The target is a bacterial 3-oxoacid CoA-transferase.

Target sequence: MADYNAMELMICVAARNLENGATVVVGTGAPCAAAMLSQKTHSPNLTIMFEAGGVAPILPSMPISVGDSRTFHKAILASSMPDIMETCQRGMVDYTFLGGAQIDMYGNINSTMIGANHAKPKVRFPGSGGANDLASLCWRTMVMTPQDSKRFTDKIDFITSPGYLSGGNSRYEAGLPKGTGPYRIITNMAIMGFDDTSKRMKVLNINPGYNRTDIQDNCGFELLWADRITETEPPHEEELRILREEVDPHRYIIGR

Starting nanobody, numbered sequentially along the chain: QVQLQESGGGLVQAGGSLRLSCTTSGFTDGIPIISWFRQAPGEEREFVGAIRILQGGTDYADSVEGRFTISRDNAKNTFYLQMNSLKTEDTAVYYCARAKFGFDPLYYESDYDVWGQGTQVTVSS

Here is the predicted structure of the unmutated complex.
């Protein structure tokens, strides 16, 4: 039996993909936990910026751990959402995390609505404010999401956050900055990237306990596969300790 | 054993109101998101609305926006669905469910791993 759960693995993987000295914009929840974990492990100089405008060189535990926040927290407050978006436009942000109800084979994301009738969608998503700018202007965008064929689909109802559009050079031809775009898709089953030429989603690693059939059966489009597929490295004991004791001690994000 | 139990269903006239309850028990892990779904005869379950514990936010399907409100009673681990201005098309079995993951958005039935047994709501004209 594994001594960790899927949320813990996904957060550890996301943290490993952040670089020391980089900048990252996060919301609350799992992306914030990943940034905090990275900063407490291999990326002590990671600059974490919040979508609400806060900038902190060192974060306390998650917001619900009030007792420890004052002794570890020095806030450098970026004043507002417009300031964070201006930073992204100047090419200063290395990483951000996006979420969505649908994602296609080129990493285009729908986080606005579900349903063909835009005037009467089945579900309307709150809080999609800066997602288009973040997807367009940050160097690398990442997604943490459950994998299933409803979410991973080759026909999305709406594009909130542009990925590689129709593949190839289409993102650049549409006027988006060179070198920007989707980087990693992290699911409960796999870690995926994008092919350098076609820009199609490509499996890089398989999480412990899954196989190729599991991953392909839970994706509504044909995935590419890296030449050498390796198993995702499980959480290390130190990563789990920090995540469980310092980042999310009340287990609101990681659960049990 | 982790369980969810809905209650409060019944017969109500169109334009009326009803409040459903979802009582949680046996939870030892976090409850990141609690959602309500409904199922009319011969239909698939459809998302009604959700409440997020950490962020505190709520989301609603377009068909119920402005008429339904989800809330919670932290002391009792009970979640409520207040349904106002009911219409005959609201007739369904209503279920509450717990999300597998703490990610947004979670509007698909497959995102949920613990379900209640459901409570019938019937709206007469």
């Amino acid at each position: 039996m594994a001594d960790y759960n899927a949320m813990e693995l996904m957060i550890c993987v996301a943290a490993r993909n952040l670089e020391n000295g980089a900048t990252v914009v996060v919301g609350t929840g799992a992306p914030c936990a990943a940034a905090m974990l990275s900063q407490k492990t291999h990326s002590p100089n990671l600059t974490i910026m919040f979508e609400a405008g806060g900038v902190a060189p060192i974060l306390p535990s998650m917001p619900i751990s009030v007792g420890d926040s004052r002794t570890f927290h020095k806030a450098i407050l970026a004043s507002s959402m417009p300031d964070i978006m201006e930073t992204c436009q100047r090419g200063m942000v290395d990483y951000t995390f996006l979420g969505g109800a649908q994602i296609d084979m080129y990493g285009n994301i729908n986080s606005t609505m579900i349903g063909a009738n835009h005037a009467k969608p089945k579900v309307r998503f709150p809080g999609s404010g800066g997602a288009n700018d973040l997807a367009s202007l940050c160097w690398r965008t990442m997604v943490m999401t459950p994998q299933d064929s409803k979410r991973f689909t080759d026909k999305i109802d709406f594009i909130t956050s542009p990925g590689y559009l129709s593949g190839g050079n289409s993102r650049y031809e549409a006027g988006l900055p060179k070198g920007t775009g989707p980087y990693r898709i992290i699911t409960n089953m796999a870690i995926m990237g994008f092919d350098d030429t076609s820009k199609r989603m490509k499996v890089l690693n398989i999480n412990p306990g899954y196989n190729r059939t599991d991953i392909q059966d839970n994706c509504g489009f044909e995935l590419l596969w890296a030449d050498r597929i390796t198993e995702t490295e499980p959480p290390h004991e130190e990563e789990l300790r920090i995540l469980r004791e310092e980042v999310d001690p009340h287990r609101y994000i990681i659960g049990r | 054993q982790v369980q969810l139990q809905e209650s409060g269903g019944g017969l109500v006239q169109a334009g009326g109101s009803l409040r459903l309850s979802c009582t949680t028990s046996g939870f030892t892990d976090g409850i990141p998101i609690i959602s309500w779904f409904r199922q009319a005869p011969g239909e698939e379950r459809e998302f009604v609305g959700a409440i997020r514990i950490l962020q505190g936010g709520t989301d609603y399907a377009d068909s119920v926006e402005g008429r339904f409100t989800i809330s919670r009673d932290n002391a009792k681990n009970t979640f409520y669905l207040q349904m106002n201005s009911l219409k005959t098309e609201d007739t369904a079995v209503y279920y509450c469910a717990r999300a597998k993951f703490g990610f947004d958005p979670l509007y698909y039935e497959s995102d949920y791993d613990v379900w209640g047994q459901g409570t019938q709501v019937t709206v007469s004209s």

Every structure and binding effect described here is a computational prediction, not a measurement.

## Design 1: P32N + G102S

Changing the nanobody by P32N + G102S is expected to enhance affinity. In its CDR3 loop, G102 only grazes target M7, whereas serine rests against target I253 and hydrogen bonds to that residue's backbone. In CDR1, P32 brushes target Y252, and asparagine adds only a light touch on target I253. The serine looks like the larger contributor, though the changes are not tested separately. This becomes the working design.

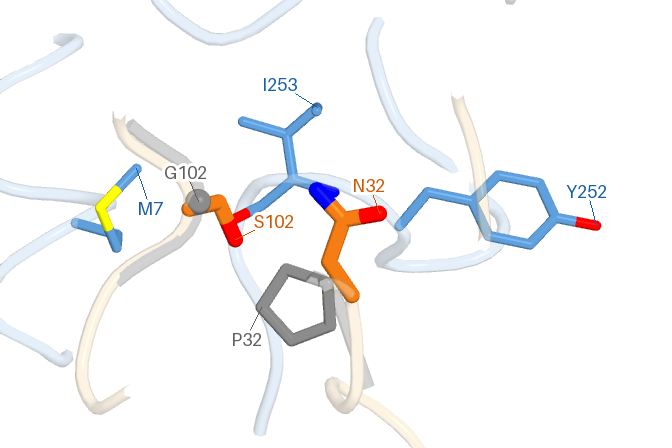
G102S and P32N near target M7, Y252 and I253, with old side chains in gray, new ones in orange and target residues in blue. In every panel, a dashed line is a polar contact in that particular model; the discussion ignores those that don't recur across predictions.

## Design 2: F101P + P105G

With F101P + P105G, predicted affinity falls sharply. In the working design, F101 lies against target M7, P146 and N188, while P105 sits on target G100 and A101 and makes a backbone hydrogen bond to target R151. The variant cannot be placed reliably on the target. Losing an aromatic ring could be responsible, as could altering where CDR3 is stiff or flexible. Neither change is kept.

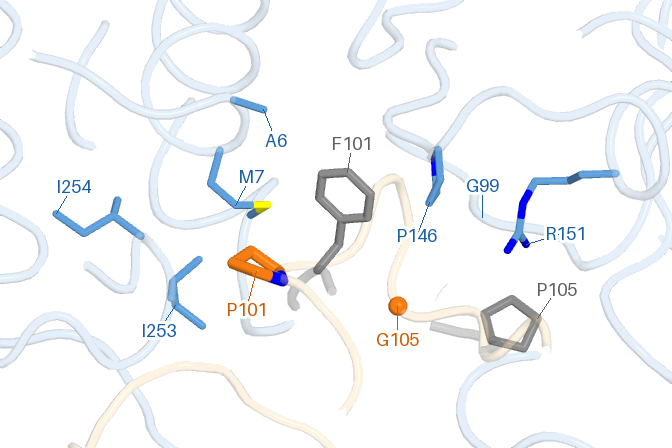
F101P and P105G laid onto the earlier pose, near target M7, P146 and R151.

## Design 3: D29E

D29E leaves predicted affinity about the same. The CDR1 aspartate forms a salt bridge with target R256, while the longer glutamate meets that arginine through a backbone hydrogen bond. This particular salt bridge seems dispensable, and the working design retains D29.

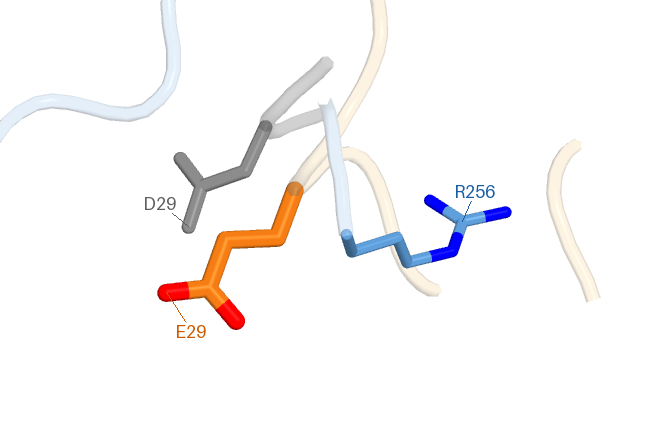
D29E beside target R256.

## Design 4: G30Q + D111L

G30Q + D111L is expected to hurt badly. D111 in CDR3 forms a salt bridge with target R151, despite lying near the like-charged target D148. Leucine has no charge to offer and only skims target P146 and R151. In CDR1, G30 lightly touches target R251 and G255, but glutamine finds no steady partner.

The nanobody also shifts: D29 stops resting on target R256, and F101 trades target P146 and N188 for N5. Both changes are dropped.

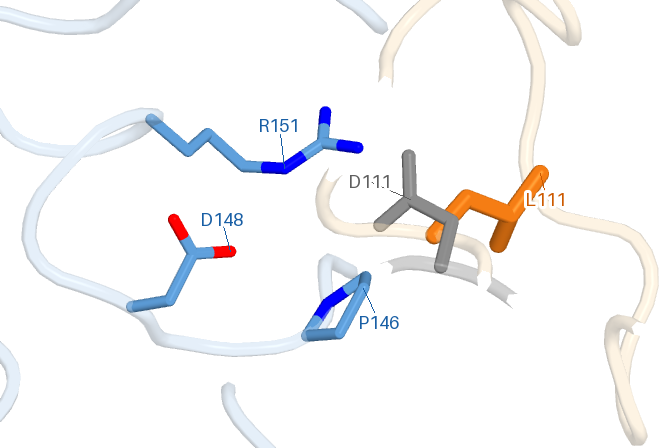
D111L among target P146, D148 and R151.

## Design 5: D111Q

D111Q alone is expected to reduce affinity greatly. Glutamine is polar but neutral, and it loses the salt bridge to target R151 without gaining any lasting contact. The pose shifts, with the same knock-on effects at D29 and F101 as in design 4. The negative charge at position 111 probably helps hold the nanobody in register, and the aspartate stays.

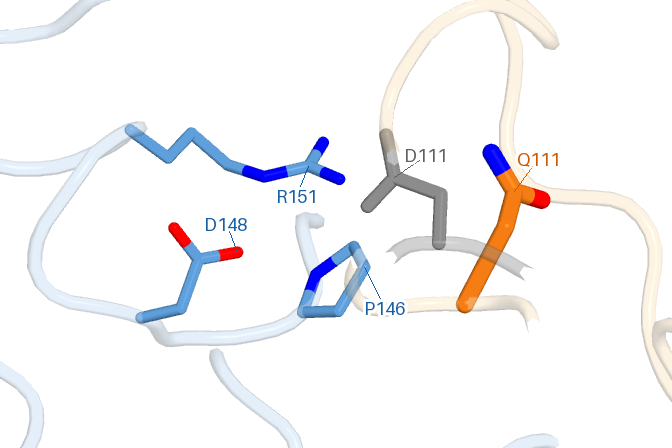
D111Q with target P146, D148 and R151.

## Design 6: G30R + L106V

Predicted affinity falls with G30R + L106V. Arginine in CDR1 keeps only a faint contact with target R251, while shortening L106 in CDR3 removes a light touch on target R151. F101 gains contact with target A6. Repulsion between the new arginine and target R251 is possible, but such marginal contacts do not clearly explain the loss. The working design is unchanged.

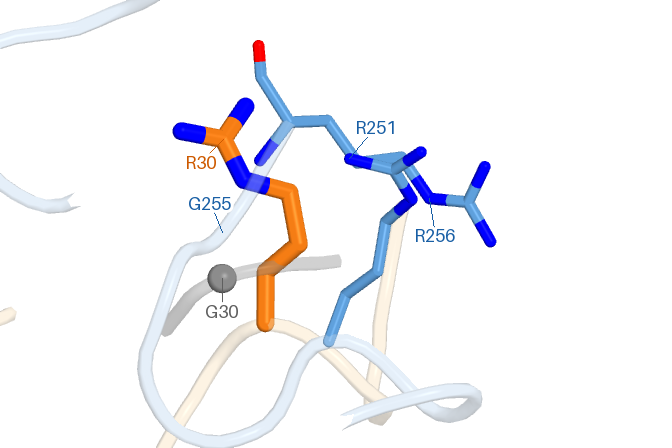
G30R near target R251, G255 and R256.

## Design 7: F101L + Y108H

F101L + Y108H brings a steep fall in predicted affinity. Y108 in CDR3 hydrogen bonds to the backbone of target A101 and lies against target A101, K150 and R151. Histidine is shorter and may be unable to do both jobs, while leucine offers target M7 and P146 less surface than F101 does. With no dependable pose, the blame cannot be divided, and both are set aside.

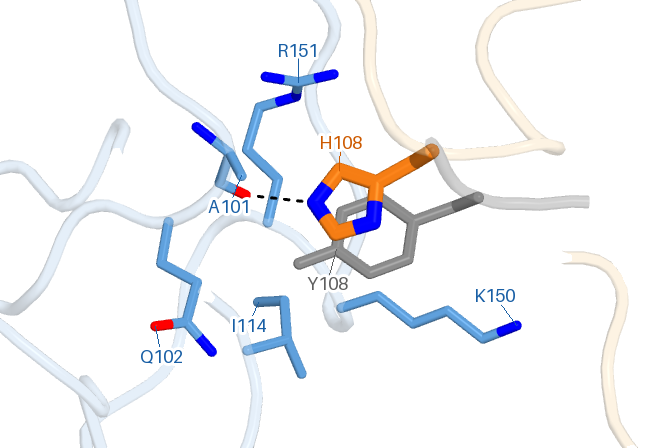
Y108H near target A101, K150 and R151.

## Design 8: P105R

With P105R, predicted affinity rises. Arginine preserves the proline's contact with target G100 and its backbone hydrogen bond to target R151. It gives up target A101 but reaches target S111, hydrogen bonding to the backbone there. Nearby, F101 gains target M10 and L106 settles against target P146. The longer side chain plausibly uses space that proline leaves empty. P105R joins the working design.

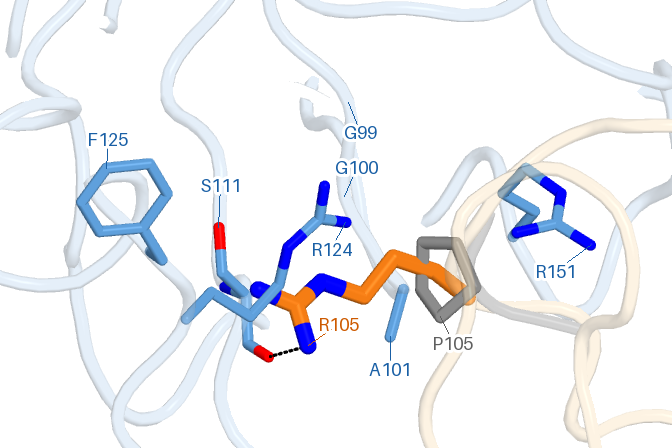
P105R among target G100, A101, S111 and R151.

## Design 9: D29F + F101P

D29F + F101P is expected to reduce affinity severely. F101 now spans target A6, M7, M10, P146 and N188, a largely nonpolar patch that proline's small ring is unlikely to cover. D29F also removes the acid beside target R256. No reliable pose emerges and the pair is discarded. Its overlap with design 2 casts suspicion on F101P without isolating it.

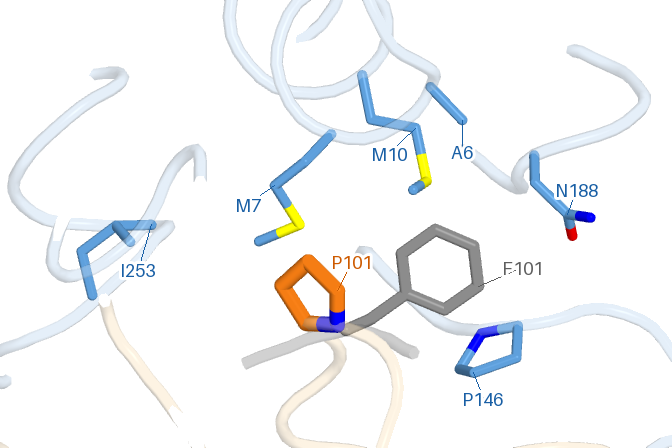
F101P overlaid on the earlier pose, with target A6, M7, M10, P146 and N188.

## Design 10: L54Y + Y107L

L54Y + Y107L is expected to help. In CDR3, Y107 contacts target A101 and M113, whereas leucine nestles among target A101, I114, V123 and F125, a greasy cluster that seems well suited to a branched hydrocarbon. In CDR2, tyrosine keeps L54's contact with target Y252 but loses target I253.

Elsewhere, framework E44 gains a salt bridge with target K150, framework D62 bonds backbone to backbone with target K122, and R105 picks up target A101. The benefit cannot be assigned to either change alone, and both enter the working design.

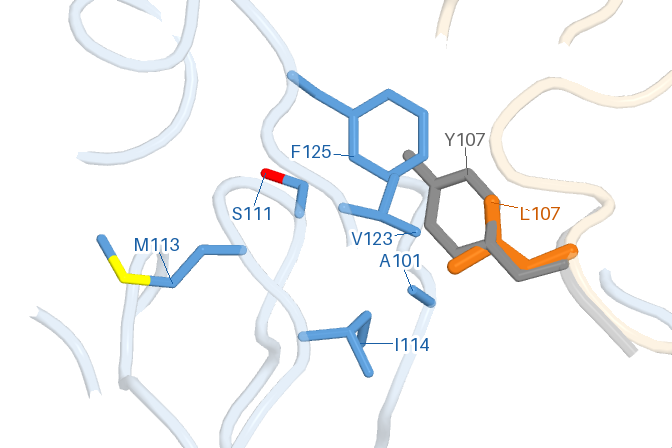
Y107L near target A101, M113, I114, V123 and F125.

## Design 11: F103Y + D111Q

Predicted affinity falls a long way with F103Y + D111Q. F103 in CDR3 sits among target M7, M10, A30, M144, T145 and P146, mostly nonpolar surroundings that may not welcome a hydroxyl. However, D111Q removes the charge that pairs with target R151 and is already very costly alone, so this says little about tyrosine. The variant has no trustworthy pose and is not kept.

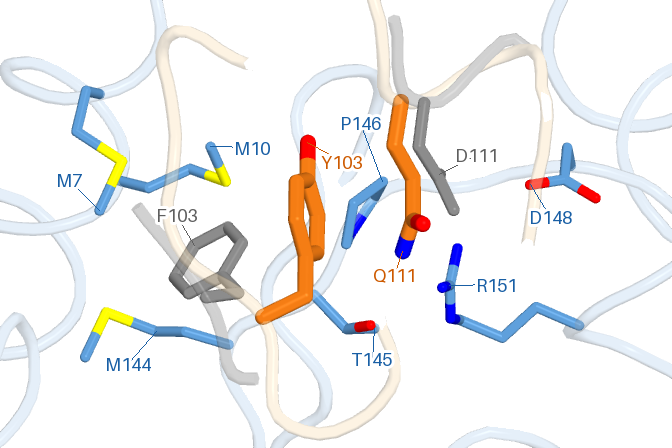
F103Y and D111Q laid onto the earlier pose, near target M7, M10, M144, D148 and R151.

## Design 12: D59R + R105Y

D59R + R105Y is expected to make little difference. Position 59 in CDR2 leans on target F125 with either charge. Tyrosine at 105 loses arginine's hydrogen bond to target S111, but it covers target G99, G100, A101, S111 and F125 and retains the backbone bond to target R151. Broader packing may make up for the missing bond. The working design keeps D59 and R105.

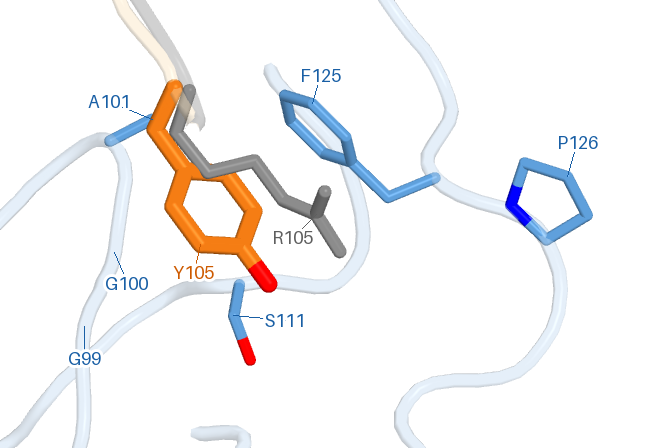
R105Y with target G99, G100, A101, S111 and F125.

## Design 13: Y54F + Y108N

Y54F + Y108N is expected to hurt a great deal. The first change removes only a hydroxyl from the ring against target Y252. The second replaces the whole ring lying along target K150 and R151 with a short amide that probably cannot reach the backbone of target A101. That makes Y108N the likelier cause, though there is no convincing pose to check. Neither is adopted.

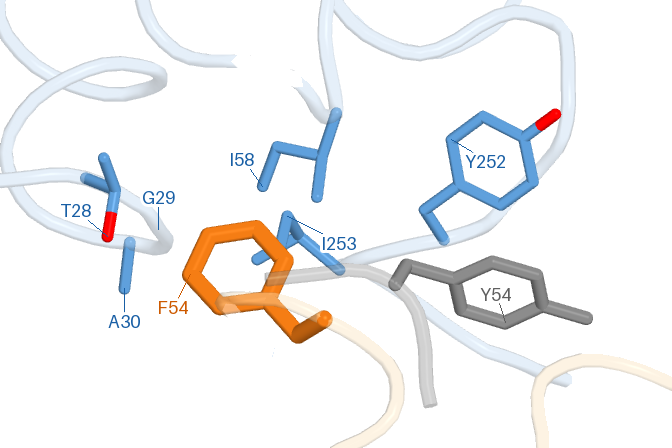
Y54F overlaid on the earlier pose, near target T28, Y252 and I253.

## Design 14: F103T + Y108E

With F103T + Y108E, predicted affinity plunges. Two CDR3 rings disappear at once, and the binding pose becomes uncertain. Threonine is probably too small and polar for the site around target M7, M10 and M144. Glutamate could in principle pair with target K150 or R151, but any such attraction fails to rescue this combination. The working design stands.

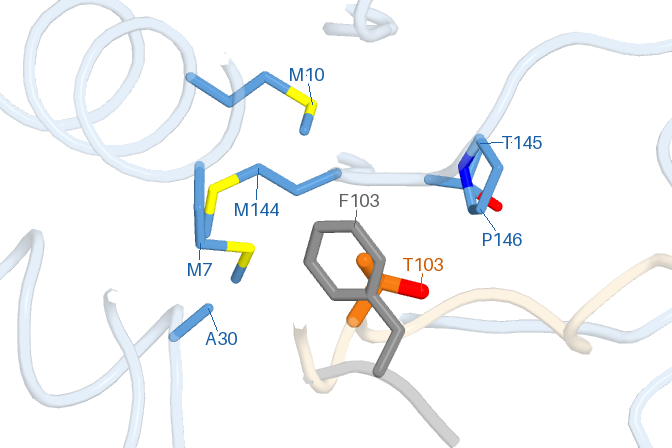
F103T laid onto the earlier pose, among target M7, M10, A30, M144 and P146.

## Design 15: D29E + Q55L

Predicted affinity holds roughly level with D29E + Q55L. The salt bridge from position 29 to target R256 fades to a light touch. In CDR2, Q55 only brushes target T28, G29 and I253, while leucine makes firmer contact with the last of these. N32 gains a hydrogen bond to the backbone of target Y252, and D62 loses its bond to target K122. The gains and losses appear to cancel, and neither change is carried forward.

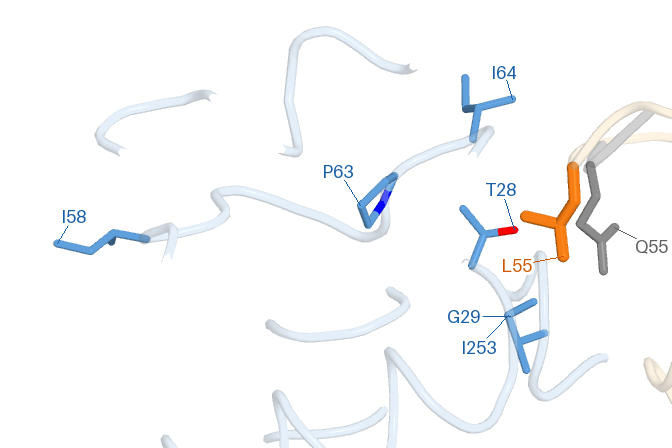
Q55L near target T28, G29 and I253.

## Design 16: F103V + L106F

F103V + L106F is expected to reduce affinity sharply. Valine keeps contact with target P146 but loses the ring's reach to target M7, M10, A30, M144 and T145. At 106, leucine rests on target P146, whereas phenylalanine finds no stable contact. Being hydrophobic seems insufficient at 103 without enough bulk, although L106F may share the blame. Both are dropped.

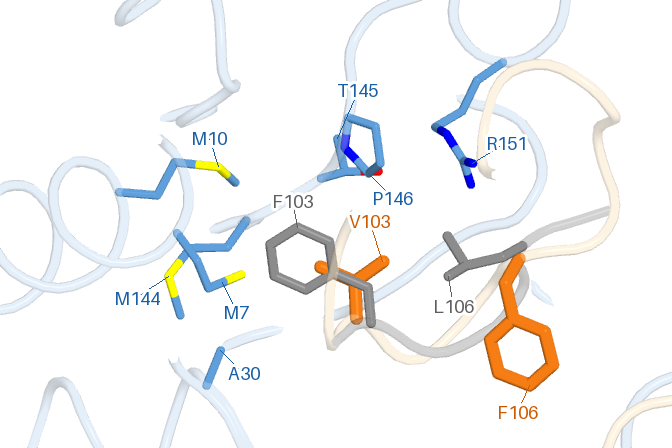
F103V and L106F with target M7, M10, M144, P146 and R151.

## Design 17: N32D + Y108P

Predicted affinity falls steeply with N32D + Y108P. N32 only grazes target Y252 and I253, so it has little contact to lose, though a new charge could carry a cost. Proline at 108 removes the side chain that engages target A101, K150 and R151, and may also distort CDR3. The variant has no reliable pose, and the working design remains as it is.

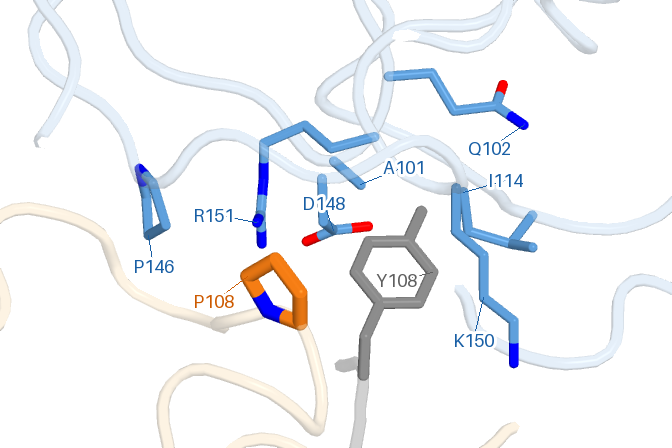
Y108P overlaid on the earlier pose, near target A101, K150 and R151.

## What the target wants

The best design overall is design 10, which carries P32N + L54Y + G102S + P105R + Y107L and is predicted to bind far better than the starting nanobody.

Final sequence: QVQLQESGGGLVQAGGSLRLSCTTSGFTDGINIISWFRQAPGEEREFVGAIRIYQGGTDYADSVEGRFTISRDNAKNTFYLQMNSLKTEDTAVYYCARAKFSFDRLLYESDYDVWGQGTQVTVSS

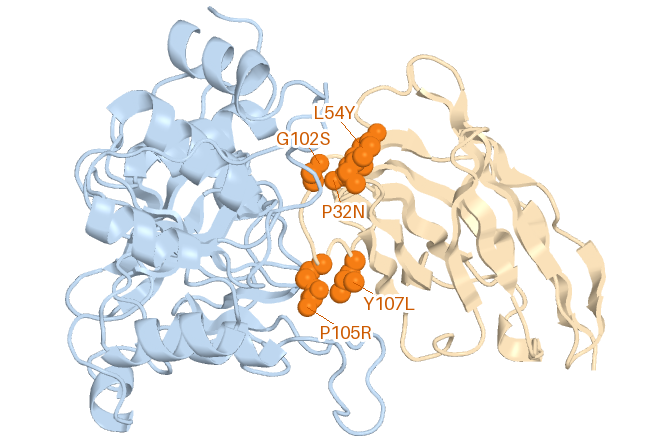
The final complex, with the target in pale blue, the nanobody in pale orange and side chains that differ from the start as orange spheres.

The predictions favor an interface carried by CDR3. Large nonpolar rings at 101 and 103 cover the surface around target M7, M10 and P146, and tyrosine at 108 combines packing with a bond to the backbone of target A101. The evidence for these rings comes from paired changes, while a single change supports aspartate at 111 opposite target R151.

Around that core, the predictions favor a large side chain at 105 that reaches target S111: arginine helps, and tyrosine appears comparable. Serine at 102, bonding to target I253, and leucine at 107, beside target I114, V123 and F125, each belong to a favorable pair. Nanobody positions 29, 55 and 59 seem more forgiving.

The changes to avoid, on these predictions, are neutralizing the nanobody's D111 and replacing its F101, F103 or Y108 with smaller side chains.